User: How does this nanobody sit on its target, a Pseudomonas helicase?

Target sequence: MHQLPEPEEITKAKIRRLLTTGAIFPVMNNTRWAELINAMIDAPHMKPEFRLHSTLAPSDYCTEWDGEWHYHIHPVAEIEWIELRADSFDWLLSMLRKHNLPFSLEDGVPRVWGYTRPGMQPLWD

Starting binder: QLQLVESGGGLVQAGGSMRLSCAASRNINSDVMGWHRQAPGKQRELVAKIFAKLTYYADSVKGRFTISRDNTKNTVYLQMNSLKVEDTAVYYCAAGDPLGFFDYWGQGTQVTVSS

In silico complex, binder last:
Amino acid sequence: MHQLPEPEEITKAKIRRLLTTGAIFPVMNNTRWAELINAMIDAPHMKPEFRLHSTLAPSDYCTEWDGEWHYHIHPVAEIEWIELRADSFDWLLSMLRKHNLPFSLEDGVPRVWGYTRPGMQPLWD
Amino acid sequence: QLQLVESGGGLVQAGGSMRLSCAASRNINSDVMGWHRQAPGKQRELVAKIFAKLTYYADSVKGRFTISRDNTKNTVYLQMNSLKVEDTAVYYCAAGDPLGFFDYWGQGTQVTVSS
């Protein structure tokens, strides 16, 4: 049996390094992540979907749109931003505002920010 | 400051069931909570974790183990069914900070599965 470090442990160490060096700044916290995730899981009739950008991915990469919140959402600690869509845009915006989630509209797509980088100033809703 | 106390471990026959409990000293509704295990001579491995309504299971326990949380009791459970001898280990409850690292650990509870 060989022992390899878990990929999640390596990812977490890299993210902690980014935080301690000031390369990224936290915006979301666990309470707000829990509120977002629970709201999406609790509204399957709205067919909420996500795509996301990991802090460790190239700046132009994000995942494909995905509706499998139970099994495919990345660990929240690695999420730099997550974009959302649902069958009702008005419901989505009202939910984001109700929970005071830190989001901007990027070409009409709601983007919730887990972190920002120096010099980045989203136009907050 | 968070303190975690596990209970419910012991000796069980293969094929049997056991439930582990982890009592937390404060509300854990927004924490990442997990169960890890360590068998003799092996590295500690994640068994299950829960955050919000999301759960994760290691492939070796998927379908047999269930993590759950009782928010009114500040308690996390690990229900273990269809136990195998290779499930023998010390089981640890853990809680994570906003980064999802597990910074708070209980003392561990021994689970021994006899053939």

Model: The structures and binding effects described here all come from computation, not measurement. Numbering runs sequentially along each chain, not by an antibody scheme.

In the binder's CDR2 loop, Phe51 nestles among target Asn30, Trp33, Ala34, Ile37 and Val76, with Ala52 alongside, while Leu54 meets target Ile37, His70 and Ile73. Binder Lys49 and Lys53 form salt bridges with target Glu8 and Asp42, respectively. CDR1 touches target Asn30 and Thr31, and CDR3 reaches target Lys12, Arg16, Leu19 and Asn30.

User: Does phenylalanine in place of binder Gly100 favour binding or disfavour it?

Model: Disfavours it, by prediction. Gly100 makes a backbone hydrogen bond to target Lys12. A bulky ring may disturb that part of the loop, but the variant has no reliable pose to confirm this.

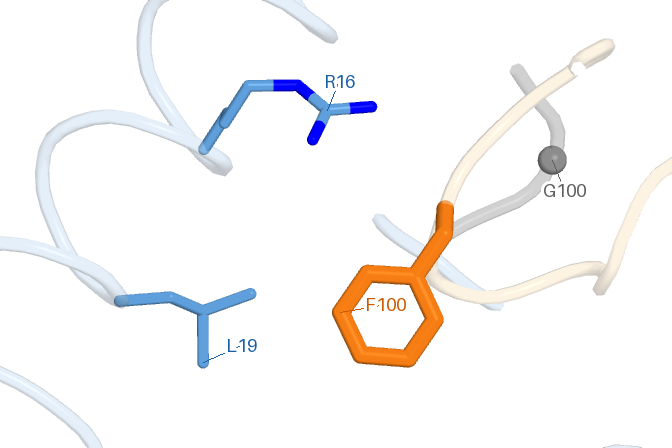
Phenylalanine in place of Gly100, overlaid on the parent pose near target Arg16 and Leu19, with the old residue gray, the new orange and the target's residues blue. In every panel, a dashed line is a polar contact in that particular model; the text goes by what most predictions agree on, which may be fewer bonds.

User: Is the variant with histidine in place of Gly100 worth pursuing for binding?

Model: No, it is predicted to bind worse. Its contacts are uncertain, but a more polar ring seems no remedy at this spot beside target Lys12. Glycine stays in the parent sequence.

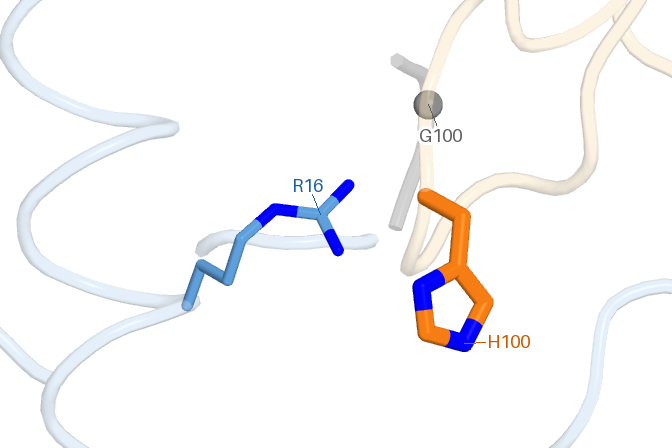
Histidine in place of Gly100, overlaid on the parent pose near target Arg16.

User: Do arginine in place of Ser30 and glutamate in place of Leu54 make this a weaker binder?

Model: Yes, far weaker in the prediction. Ser30 touches target Asn30 and Thr31, and Leu54 covers a largely nonpolar patch. Burying a charge there could be costly, but the variant cannot be placed confidently, and either mutation may be responsible.

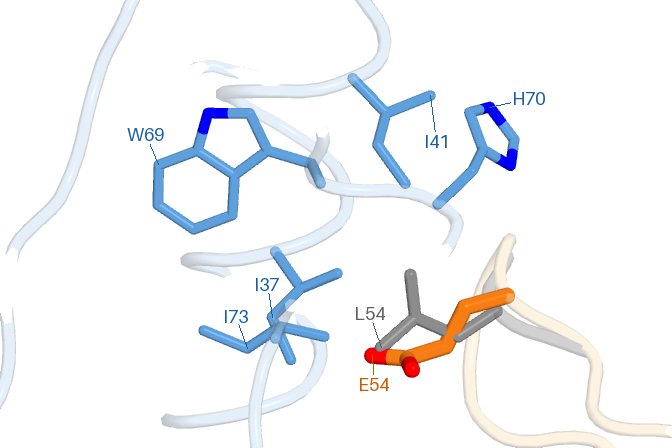
Glutamate in place of Leu54, overlaid on the parent pose near target Ile37, Ile41, Trp69, His70 and Ile73.

User: True or false: alanine in place of Val32, with glycine in place of Leu54, would cost the binder some binding.

Model: True, much of the predicted binding is lost. Val32 only grazes target Asn30, whereas Leu54 rests against Ile37, His70 and Ile73. Glycine has no side chain to cover these and may loosen the loop, though no dependable pose emerges and the two effects cannot be separated.

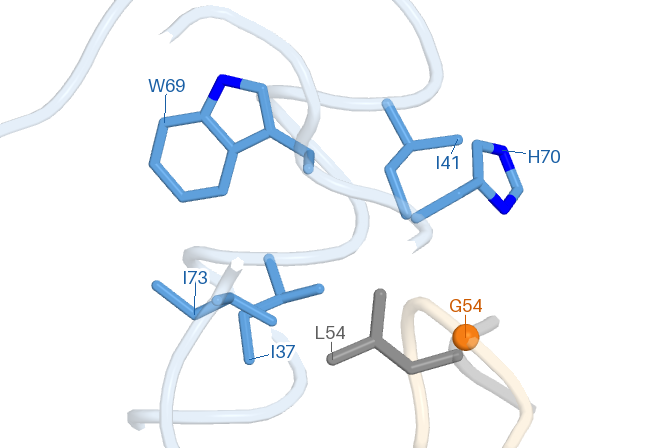
Glycine in place of Leu54, overlaid on the parent pose near target Ile37, His70 and Ile73.

User: Tell me plainly whether glutamate in place of Asp103 helps or harms the binder's binding.

Model: Harms it, as modelled. Asp103 has no consistent target contact in the parent sequence, and the position of glutamate, one carbon longer, is unresolved. The contacts do not explain this loss.

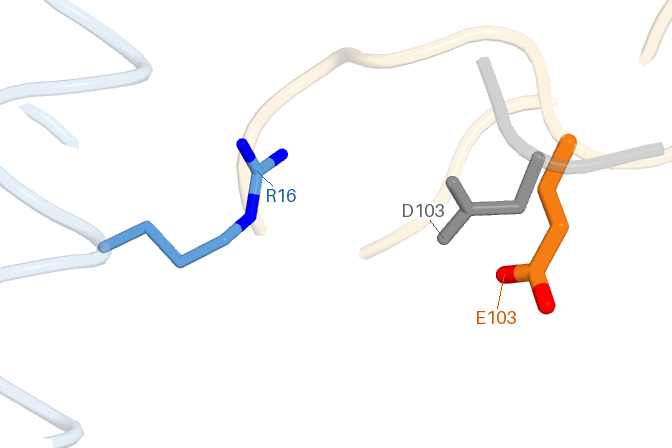
Glutamate in place of Asp103, near target Arg16.

User: Say what aspartate in place of Gly100, with alanine in place of Phe101, does to the interaction.

Model: It loosens the predicted interaction. Gly100 bonds to target Lys12, and Phe101 lies against target Arg16. Aromatic rings pair well with arginine, so losing one may matter, but the pose is uncertain and neither mutation is isolated. The starting design remains the parent sequence.

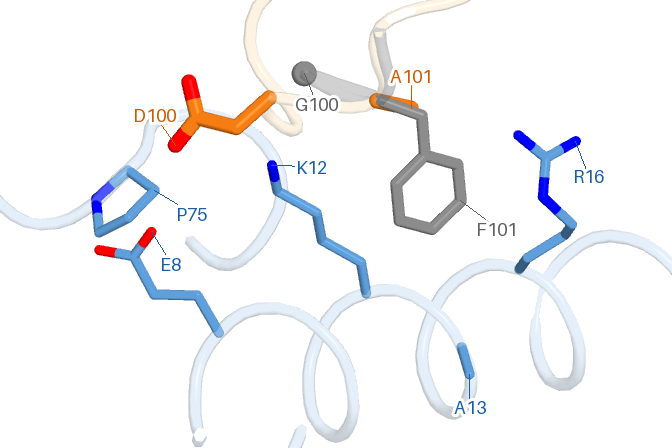
Aspartate in place of Gly100 and alanine in place of Phe101, overlaid on the parent pose near target Glu8, Lys12, Arg16 and Pro75.

User: Does tryptophan in place of Pro98 favour binding or disfavour it?

Model: Favours it, by prediction. Proline simply rests on target Asn30. Tryptophan keeps that contact, adds a backbone hydrogen bond to it and reaches target Pro26. The larger surface and a backbone freed from proline's ring plausibly both help. This variant becomes the parent sequence.

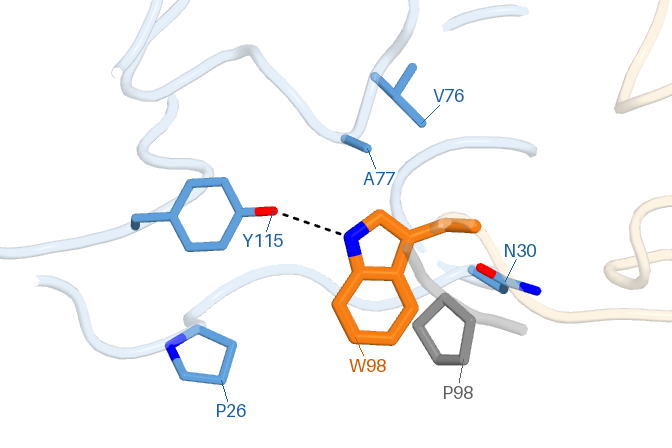
Tryptophan in place of Pro98, near target Pro26, Asn30, Val76, Ala77 and Tyr115.

User: Is the variant with threonine in place of Lys53 worth pursuing?

Model: No, it is expected to bind far worse. Lysine stretches across target Asn38 and Ile41 to pair with Asp42, while its backbone bonds to Asn38. The variant has no trustworthy pose, but short, neutral threonine presumably lacks both the reach and the charge this site rewards.

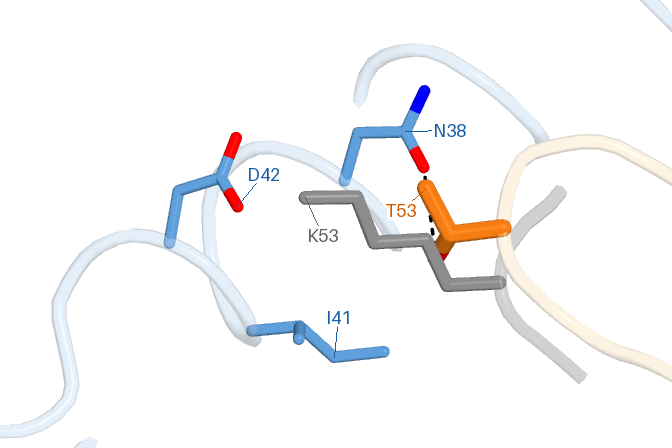
Threonine in place of Lys53, near target Asn38, Ile41 and Asp42.

User: Does aspartate in place of Gly100, by itself, make this a weaker binder?

Model: No, a stronger one, as computed. In this parent sequence glycine only brushes target Lys12. Aspartate sits against Lys12, bonds to it through the backbone, and hydrogen-bonds to the backbone of target Val76. Short carboxylate side chains are good partners for backbone amides. The earlier aspartate variant lacked both Phe101 and Trp98, so either difference could explain the contrast. Asp100 is carried forward.

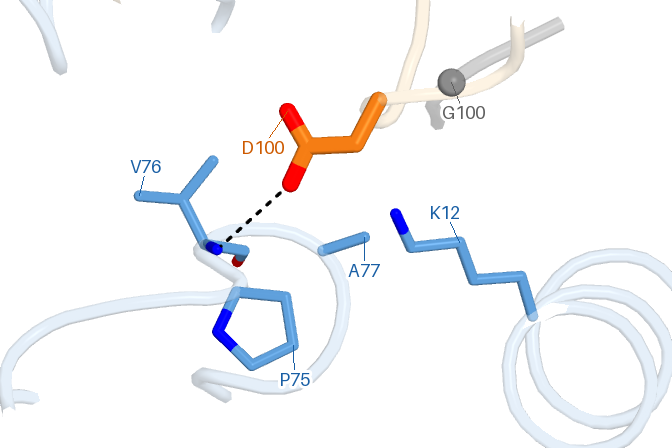
Aspartate in place of Gly100, near target Lys12, Pro75, Val76 and Ala77.

User: True or false: threonine in place of Ser30, with tyrosine in place of Trp98, would cost the binder some binding.

Model: False; it gains a great deal of predicted binding. In this parent sequence Ser30 bonds to target Thr31, and Trp98 now leans on target Leu19. Afterwards, Thr30 makes a backbone bond to target Asn30, and Tyr98 lies against target Pro26. Binder Gly96 also gains a backbone bond to Asn30, and Leu99 picks up target Asn29 and Val76. CDR3 seems to seat more snugly, though neither mutation can take sole credit. Both are kept.

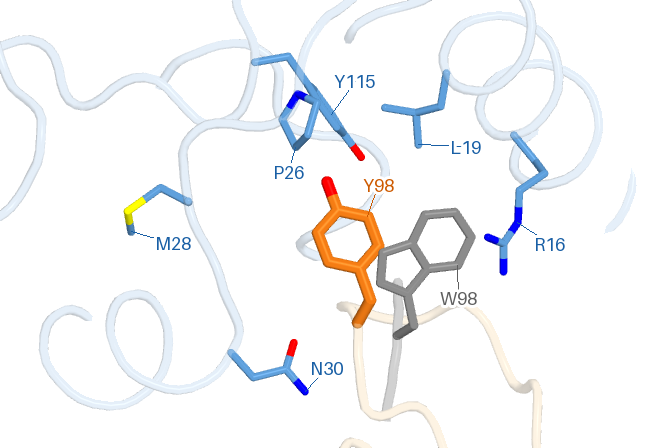
Tyrosine in place of Trp98, near target Leu19, Pro26, Met28 and Asn30.

User: Tell me plainly whether lysine in place of Leu99 helps or harms binding.

Model: Harms it greatly, in the prediction. Leucine fits among target Asn29, Val76, Ala77 and Tyr115. Lysine keeps the last three and adds a hydrogen bond to the backbone of target Met28. That bond probably cannot repay the cost of drawing a charge out of water into a mostly nonpolar pocket.

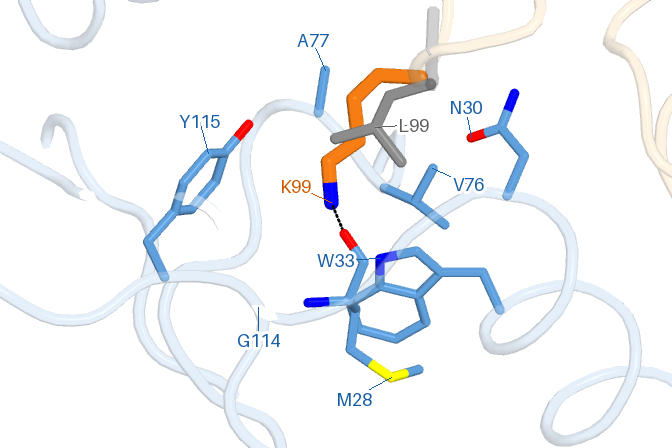
Lysine in place of Leu99, near target Met28, Asn30, Val76, Ala77 and Tyr115.

User: Say what alanine in place of Phe51, with threonine in place of Lys53, does to the interaction.

Model: It loosens the modelled interaction sharply. The variant gives up both the ring that sits by target Trp33, Ile37 and Val76 and the charge that pairs with Asp42, and it has no clear pose. Threonine at 53 is already damaging alone in an earlier parent sequence, so alanine's share is unknown.

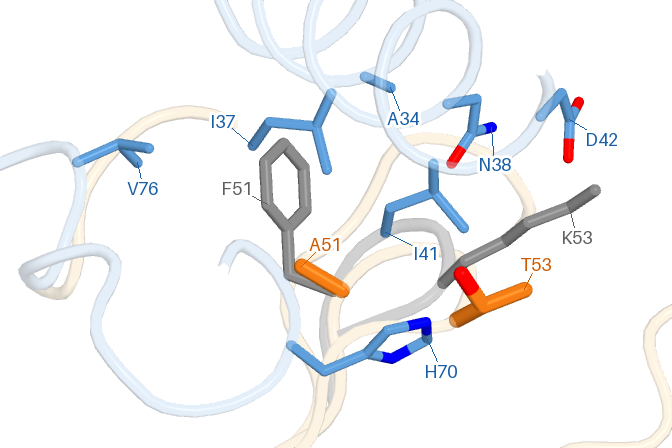
Alanine in place of Phe51 and threonine in place of Lys53, overlaid on the parent pose near target Ile37, Asn38, Asp42 and Val76.

User: Do tyrosines in place of Ala52 and Leu54 favour binding or disfavour it?

Model: They are predicted to disfavour it strongly. Ala52 sits against Ala34 on a target helix, and Leu54 fits among target Ile37, Ile41, His70 and Ile73. Two large rings may crowd this surface, but without a settled pose neither can be singled out.

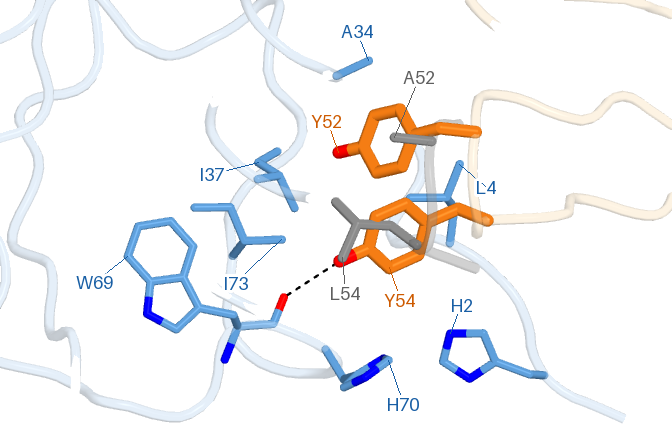
Tyrosines in place of Ala52 and Leu54, near target Ala34, Ile37, Trp69, His70 and Ile73.

User: Is the variant with tyrosine in place of Asp100 worth pursuing?

Model: No, its computed binding is far worse. Tyrosine keeps the backbone bond to target Lys12 but loses aspartate's bonds to the backbone of target Val76 and Ala77. Binder Gly96, Tyr98 and Leu99 each lose a contact too. Aspartate appears to anchor the loop, outweighing its closeness to the like-charged target Glu8.

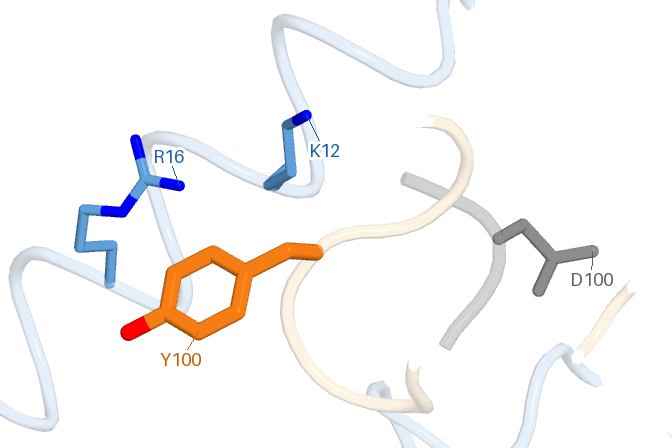
Tyrosine in place of Asp100, with the parent overlaid on the new pose, near target Lys12 and Arg16.

User: Do threonine in place of Phe51 and arginine in place of Tyr56 make this a weaker binder?

Model: Yes, much weaker by prediction. Threonine holds none of phenylalanine's contacts, and position 56 has no stable partner before or after. Binder Lys53 and Asp100 also lose some contacts. That suggests the missing Phe51 ring matters, although arginine may contribute.

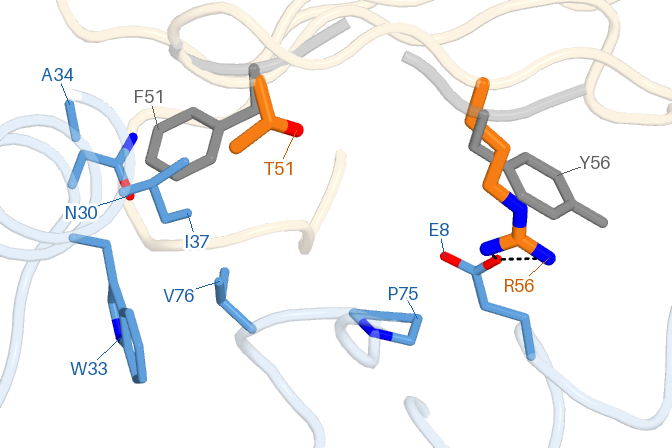
Threonine in place of Phe51 and arginine in place of Tyr56, near target Glu8, Trp33, Ile37 and Val76.

User: True or false: serine in place of Leu54 would cost the binder some binding.

Model: False; predicted binding is about the same. Serine gives up target Ile37, Ile41 and Ile73 but hydrogen-bonds to target His74 and the backbone of Trp69 and His70. Binder Lys49 and Tyr56 now touch His74, and Thr55 makes a backbone bond with His70. These gains seem to offset the lost nonpolar contact. The parent sequence keeps leucine.

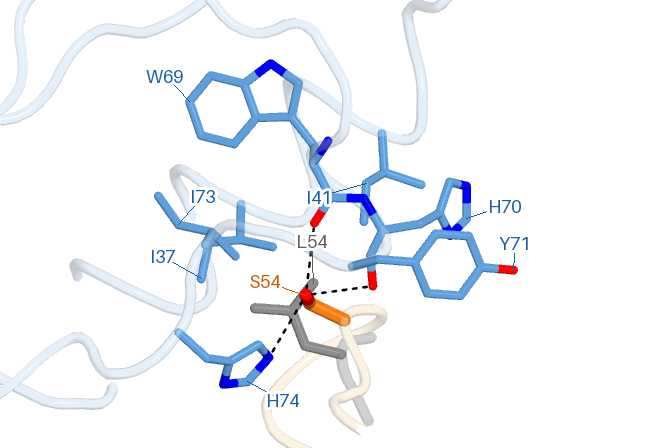
Serine in place of Leu54, near target Ile37, Trp69, His70 and His74.

User: Which design comes out best overall?

Model: The one with threonine in place of Ser30, tyrosine in place of Pro98 and aspartate in place of Gly100. It is predicted to bind far better than the starting design, with a confidently modelled interface.

Its sequence: QLQLVESGGGLVQAGGSMRLSCAASRNINTDVMGWHRQAPGKQRELVAKIFAKLTYYADSVKGRFTISRDNTKNTVYLQMNSLKVEDTAVYYCAAGDYLDFFDYWGQGTQVTVSS

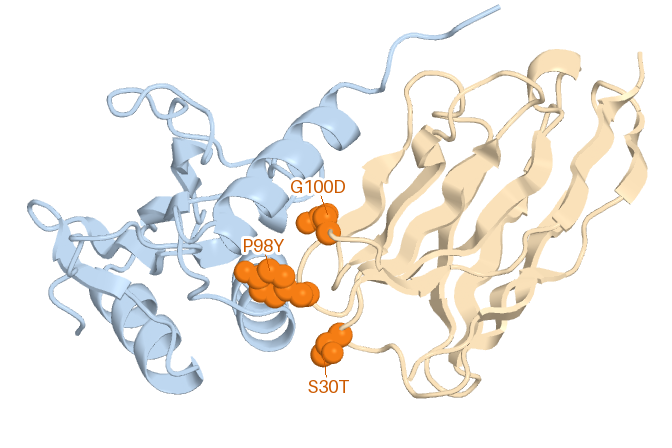
The whole final complex, with the target pale blue, the binder pale orange and the side chains that differ from the start as orange spheres.

User: What does this target want from a binder?

Model: In CDR2, the predictions favour an aromatic Phe51 against target Trp33, Ile37 and Val76, with long, positive Lys49 and Lys53 reaching target Glu8 and Asp42. Position 54 accepts either nonpolar leucine or hydrogen-bonding serine.

In CDR3, they favour Tyr98 on target Pro26, introduced together with CDR1's Thr30, a nonpolar Leu99, and a short Asp100 bonding to the backbone of target Val76 and Ala77. Binder Thr30, Gly96 and Leu99 all make backbone bonds to target Asn30. Phe101 covers the target helix from Lys12 to Leu19, where Asp103 pairs with target Arg16.

They disfavour rings at binder position 100, lysine at 99, threonine at 53 and glutamate at 103. Shrinking Phe51 or Phe101, enlarging Ala52, and putting glutamate, glycine or tyrosine at 54 also look unfavourable, though that evidence comes only from paired mutations.